# Designing a minibinder for a phosphopantetheine-binding protein

The target is a phosphopantetheine-binding protein from Alphaproteobacteria.

Target sequence: MTTEIETKVISAIVELLDMDDASAVTSKTRIEDDLGIDSGLLLELFMMLEEQVPDLEIEPAELRPEQFATVESFAALIQSCTKEKVPA

Starting binder: NEVLEELERLFEYLFKFFREYFDEEELEEIEEIFEEFLEHPHEEFHIFVERLRRFFERKIRKLRGRRKRKFERMYRLFQYFFQLLMEKLFSQ

Predicted starting complex, target first:
Amino acid sequence: MTTEIETKVISAIVELLDMDDASAVTSKTRIEDDLGIDSGLLLELFMMLEEQVPDLEIEPAELRPEQFATVESFAALIQSCTKEKVPA
Amino acid sequence: NEVLEELERLFEYLFKFFREYFDEEELEEIEEIFEEFLEHPHEEFHIFVERLRRFFERKIRKLRGRRKRKFERMYRLFQYFFQLLMEKLFSQ
Repeated sequence: MTTEIETKVISAIVELLDMDDASAVTSKTRIEDDLGIDSGLLLELFMMLEEQVPDLEIEPAELRPEQFATVESFAALIQSCTKEKVPA
Repeated sequence: NEVLEELERLFEYLFKFFREYFDEEELEEIEEIFEEFLEHPHEEFHIFVERLRRFFERKIRKLRGRRKRKFERMYRLFQYFFQLLMEKLFSQ
């Protein structure tokens, strides 16, 4: 479960940064500190994942910086934001 | 400086993602809003926030269905990161 989301996160990062070697990105990789992904790139990363992860609904008021500090924490955040559509 | 550079990059990525939603006149309008803000960020913060809000709300009213919901989510994410950067900028 987390592995599937984490794989999508890594793929999005590789595409975002136009990386030649995806193996350099692991669960422990620090998104800003290791990869230099700032707020603008994070926005892009979120948008890419919304296209790839079904029914992803991000709640910005609840976001905290530690939730996207590493690949694994970001994947956990994305997993927590993925919901079935609620009928009206 | 560093916070302002990050803010400029945030605007660049915003334009990248919102480009498909805006016509040429809308692109010119939002570029003008950002350019005016960047000249005097401390002094024009509240004016910029209100202008940007009205611009996006007008756009959202023109959109329907999934495009509208996607656009609204993108705008809320932008607001989140923008607010974080402005807090850094003003905390000096």

Nothing here is measured in a lab: every structure and every outcome is a computer prediction.

1. Changing the binder's Y to W at position 80 and F to T at position 81 is expected to weaken binding. In the starting design, both sit on helix 4: Y80 hydrogen bonds to the backbone of target L63 and leans on L63 and F68, while F81 nestles among target S39, L42, F46 and F68. The variant has no reliable docked position, and neither mutation can be blamed alone. The starting design remains the current lead.

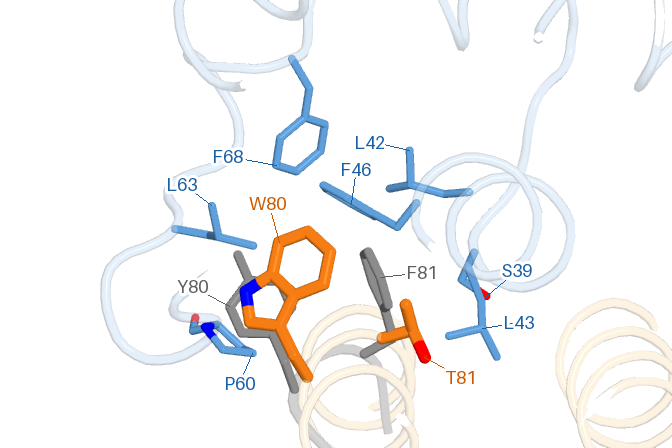
Y to W at 80 and F to T at 81 near target F46, L63 and F68, with old side chains gray, new ones orange and target residues blue. The close-ups each come from a single predicted structure, whose polar contacts are dashed; the text counts only contacts that most of the models share.

2. All told, the variant with L to P at position 77 and F to K at position 78 is predicted to bind far more weakly. Binder L77 rests against target L43, F46 and P60, whereas F78 has no consistent contact. Proline may disrupt helix 4, and lysine may disturb the binder's own packing, but the new complex is too uncertain to tell.

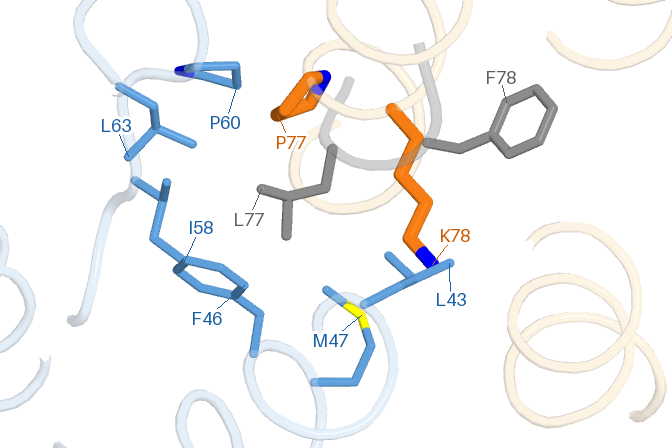
L to P at 77 and F to K at 78, overlaid on the earlier pose beside target L43, F46 and P60.

3. With K to N at position 16 and Y to I at position 80, the binder may well bind less avidly, the prediction suggests. Binder K16, on helix 1, forms a salt bridge with target E44. Asparagine lacks that charge, and isoleucine lacks the ring and hydroxyl of Y80. No dependable pose emerges, and the two effects cannot be separated here.

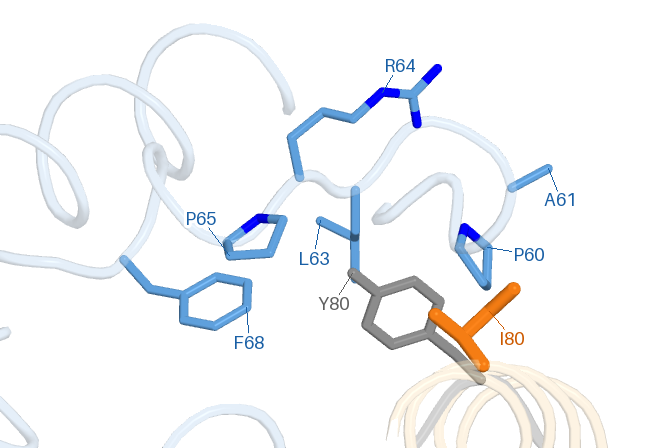
Y to I at 80, with target P60, L63 and F68.

4. Changing F to M at position 17 and F to W at position 81 is expected to leave binding about as is. Binder position 17 keeps touching target M47 while trading E44 for L43. W81 retains all the target neighbors of F81 and adds L43, suggesting that this greasy pocket has room for a larger ring. Neither mutation is carried forward.

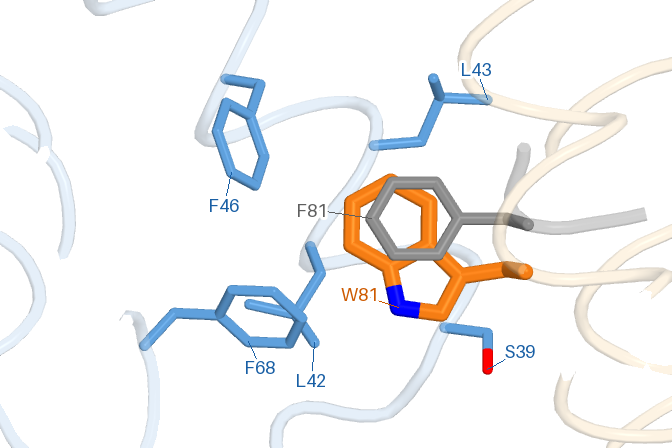
F to W at 81, with target S39, L42, L43, F46 and F68.

5. Overall, the variant with F to H at position 81 is predicted to bind more weakly. It cannot be placed on the target with confidence. Histidine is smaller and more polar than phenylalanine, so it is probably a poorer partner for the hydrophobic target residues L42, F46 and F68.

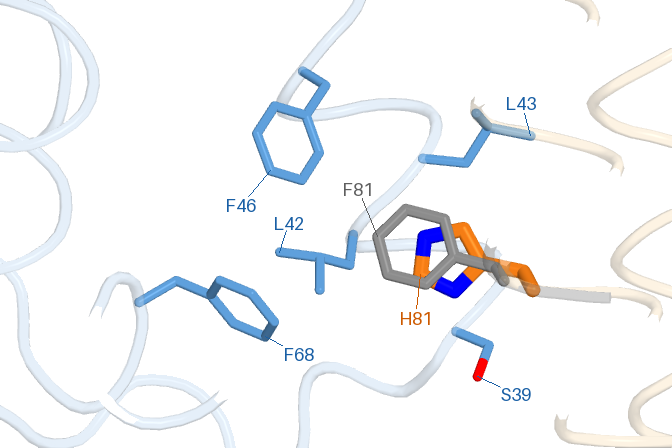
F to H at 81, with target L42, F46 and F68.

6. With E to D at position 6 and F to Y at position 81, the modelled binder may well bind far less avidly. Binder E6 hydrogen bonds to target S39 and lies against D38 despite their shared negative charge. Aspartate shortens that reach, while tyrosine brings a hydroxyl to a mostly nonpolar pocket. Either could matter, and there is no trustworthy pose to consult.

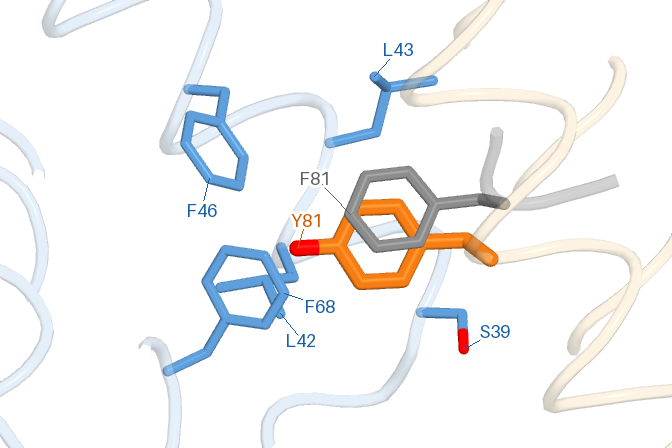
F to Y at 81, with target S39, L42, F46 and F68.

7. Changing L to Q at position 77 and F to Y at position 81 is expected to weaken binding sharply. Both original residues touch target F46, and both replacements add polar groups. Burying such groups without partners is costly, a plausible explanation, although the variant's contacts are unresolved.

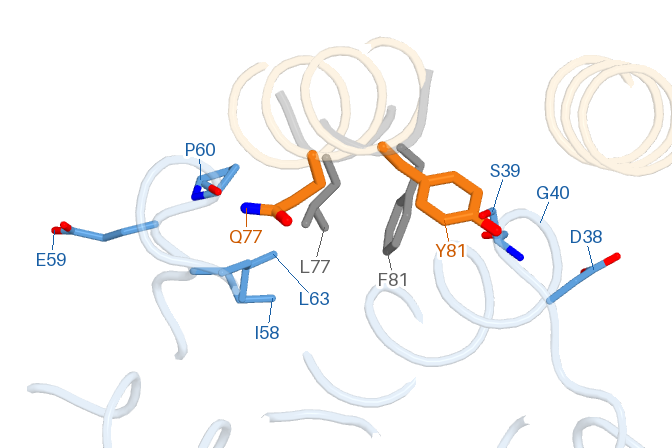
L to Q at 77 and F to Y at 81, overlaid on the earlier pose near target S39, P60 and L63.

8. All told, the variant with E to K at position 6 and F to Y at position 81 is predicted to bind much more weakly. Lysine could in principle attract target D38, but might sacrifice the hydrogen bonds to target S39. No convincing complex forms. Tyrosine at 81 is common to this design and the previous two, making it a suspect.

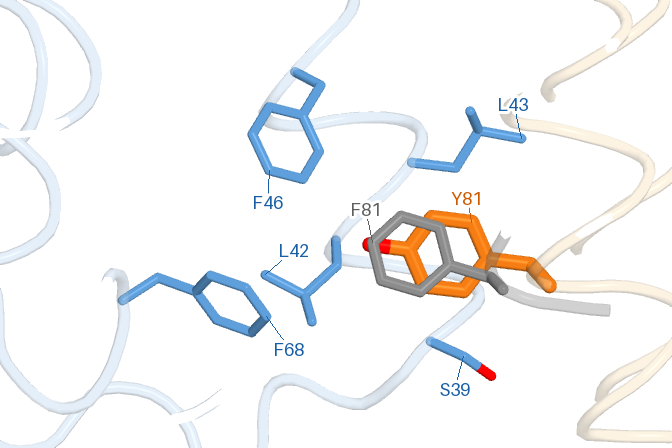
F to Y at 81, beside target L42, L43, F46 and F68.

9. With Y to R at position 80, the binder may well bind far less avidly, according to the prediction. Its placement is uncertain, but this lone mutation points to the importance of Y80. A flexible, charged arginine probably cannot reproduce the ring's fit against target L63 and F68 along with its backbone hydrogen bond.

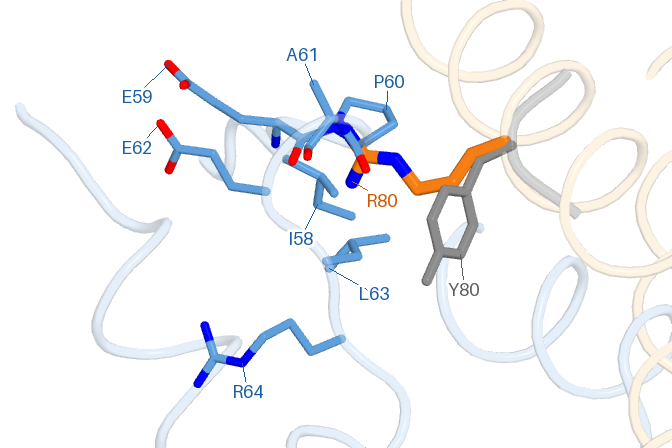
Y to R at 80, overlaid on the earlier pose near target P60, L63 and R64.

10. Changing R to Q at position 73 and L to D at position 85 is expected to improve binding greatly. On helix 4, R73's salt bridge to target E50 gives way to a glutamine that lies against E50 and hydrogen bonds to both it and the backbone of target I58. Where L85 only grazes target S39, D85 hydrogen bonds to it. Binder K70 and L84 also gain contacts with target M47 and P65, respectively. The new hydrogen bonds may secure the helix on either side of its hydrophobic stretch, though neither mutation earns sole credit. This design becomes the current lead.

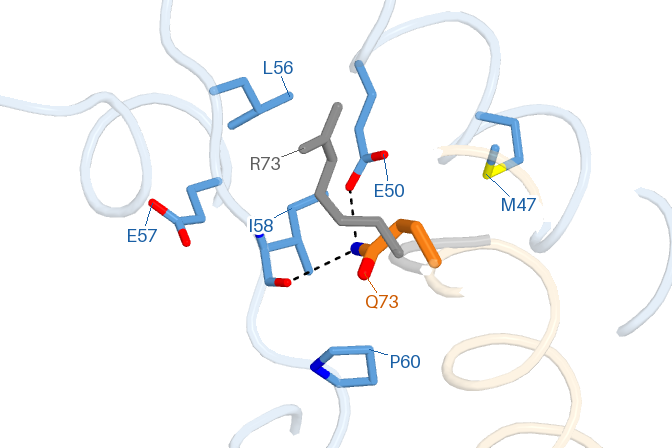
R to Q at 73, with target E50, I58 and P60.

11. On balance, the variant with E to N at position 6 is predicted to bind more weakly than the current lead. Removing the charge should ease repulsion from target E32, but N6 only brushes target D38 and S39 and loses the hydrogen bond to the S39 backbone. Binder Q73 also loses its hydrogen bond to target E50. Glutamate's reach seems worth its awkward charge.

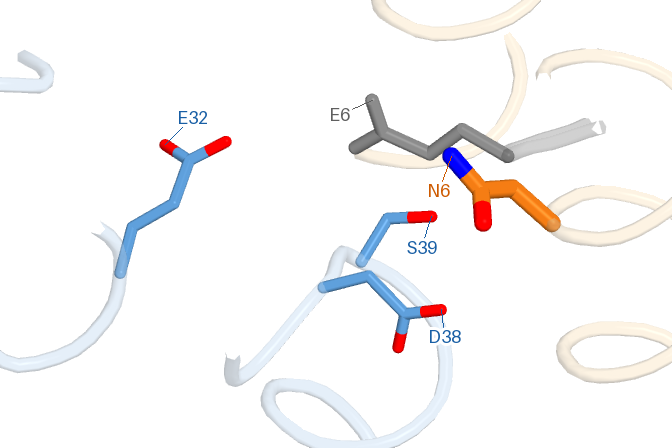
E to N at 6, with target E32, D38 and S39.

12. With L to R at position 10 and Y to L at position 13, the modelled binder may well bind far less avidly. On helix 1, L10's packing against target S39 and G40 is replaced by a hydrogen bond to S39, while L13 sits more snugly on target G40 and E44 than Y13 does. Binder E6 loses its hold on target D38 and the S39 backbone. These losses may outweigh the packing gained elsewhere.

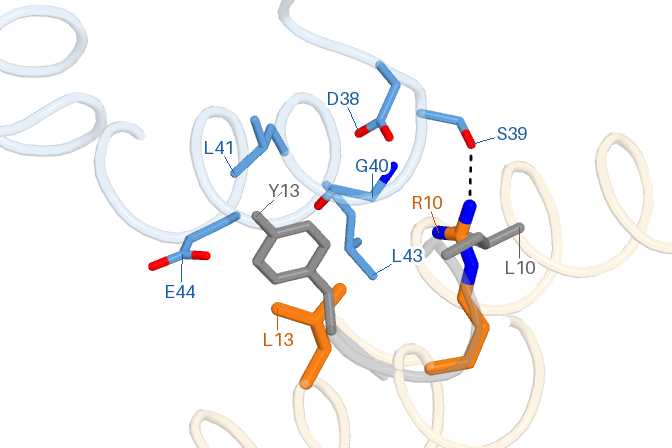
L to R at 10 and Y to L at 13, with target S39, G40 and E44.

13. Changing F to Y at position 81, by itself, is expected to weaken binding severely. F81 is surrounded by target S39, L42, L43, F46 and F68, whereas the variant finds no reliable pose. Since the larger tryptophan is tolerated in design 4, the likely problem is the hydroxyl at the ring's tip rather than overall bulk.

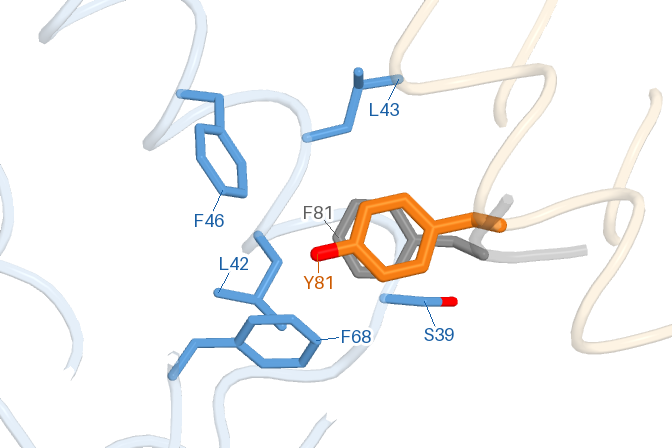
F to Y at 81, among target S39, L42, L43, F46 and F68.

14. All told, the variant with K to N at position 16 is predicted to bind more strongly. The salt bridge to target E44 disappears and N16 makes no lasting contact, so the contacts do not explain the gain. In hindsight, isoleucine at 80 looks the likelier culprit in design 3. N16 joins the current lead.

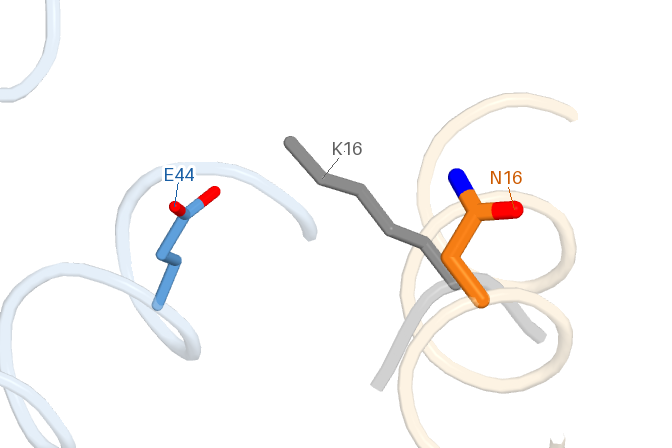
K to N at 16, with target E44.

15. With F to Y at position 17 and L to I at position 84, the binder may well bind much less avidly, the prediction suggests. Y17 still meets target M47, but I84 loses leucine's contact with target P65, and binder L77 slips off target M47. Either the added hydroxyl or isoleucine's different branching could be responsible.

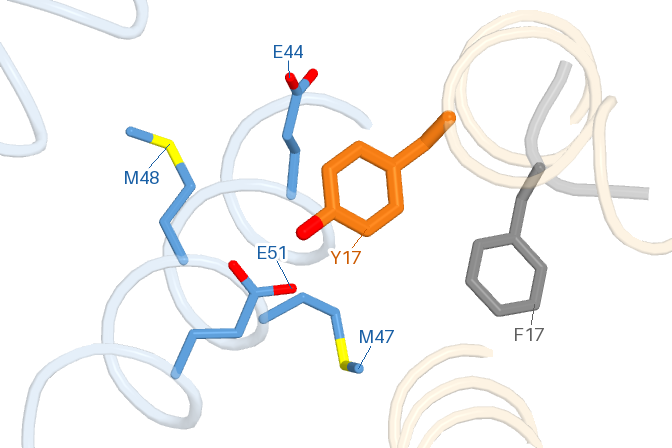
F to Y at 17, with target E44, M47, M48 and E51.

16. Changing Y to F at position 13 is expected to weaken binding greatly. The ring keeps its contacts with target L43 and E44 and adds M47. Meanwhile, binder K70 and L77 lose target M47, and Q73 no longer lies against target E50. The missing hydroxyl has no evident hydrogen bond to the target, so its effect may be indirect, through the seating of helix 4.

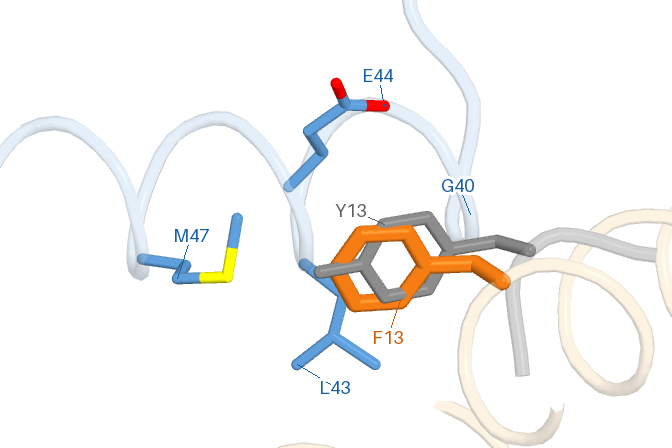
Y to F at 13, with target G40, L43, E44 and M47.

17. Overall, the variant with K to R at position 70 and L to Y at position 77 is predicted to bind more strongly. R70 preserves the salt bridge to target E51 but gives up contact with M47. Y77 keeps leucine's target partners, L43, F46, M47 and P60, extends to E50, I58 and L63, and hydrogen bonds to E50. A broader ring with a partner for its hydroxyl plausibly suits this site, but its contribution is not isolated. Both mutations enter the current lead.

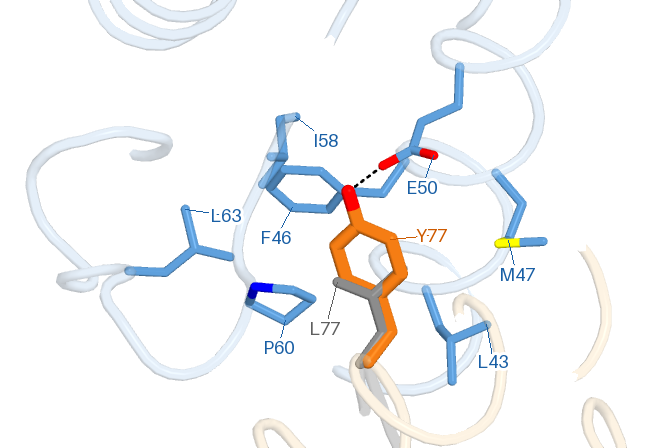
L to Y at 77, with target F46, E50, I58, P60 and L63.

18. With Y to M at position 13, the modelled binder may well bind far less avidly. Y13 spans target G40, L43 and E44, while M13 retains only G40, and binder E6 loses contact with target D38. The flexible chain apparently cannot stand in for tyrosine, and the current lead is unchanged.

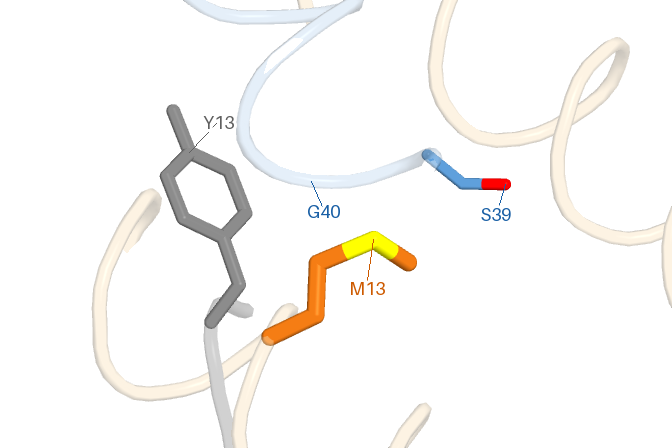
Y to M at 13, with the old binder overlaid on the new pose near target S39 and G40.

The best design overall is design 17, predicted to bind far more strongly than the start. It carries K to N at position 16, K to R at 70, R to Q at 73, L to Y at 77 and L to D at 85.

Final binder: NEVLEELERLFEYLFNFFREYFDEEELEEIEEIFEEFLEHPHEEFHIFVERLRRFFERKIRKLRGRRKRRFEQMYRYFQYFFQLDMEKLFSQ

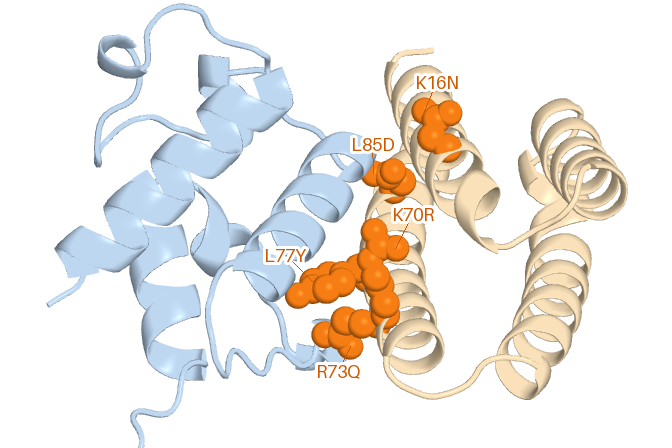
The final complex, with the target pale blue, the binder pale orange and side chains that differ from the start as orange spheres.

Against this target, the predictions favor an aromatic core on binder helix 4. Position 81 suits phenylalanine, with tryptophan apparently tolerated, in the pocket lined by target L42, L43, F46 and F68. Tyrosines at 77 and 80 combine packing with hydrogen bonds to target E50 and the L63 backbone. Around them, the favored design has polar side chains: R70 for target E51, Q73 for target E50 and I58, and D85 for target S39. The gains at 73 and 85, and at 70 and 77, are seen only as pairs.

On binder helix 1, the predictions favor glutamate at 6 and leucine at 10 against target S39, and specifically tyrosine at 13, while asparagine at 16 beats a salt-bridging lysine. They disfavor histidine or tyrosine at 81, arginine at 80, asparagine at 6, and phenylalanine or methionine at 13. Paired mutations also cast doubt on proline at 77 and on other replacements for Y80.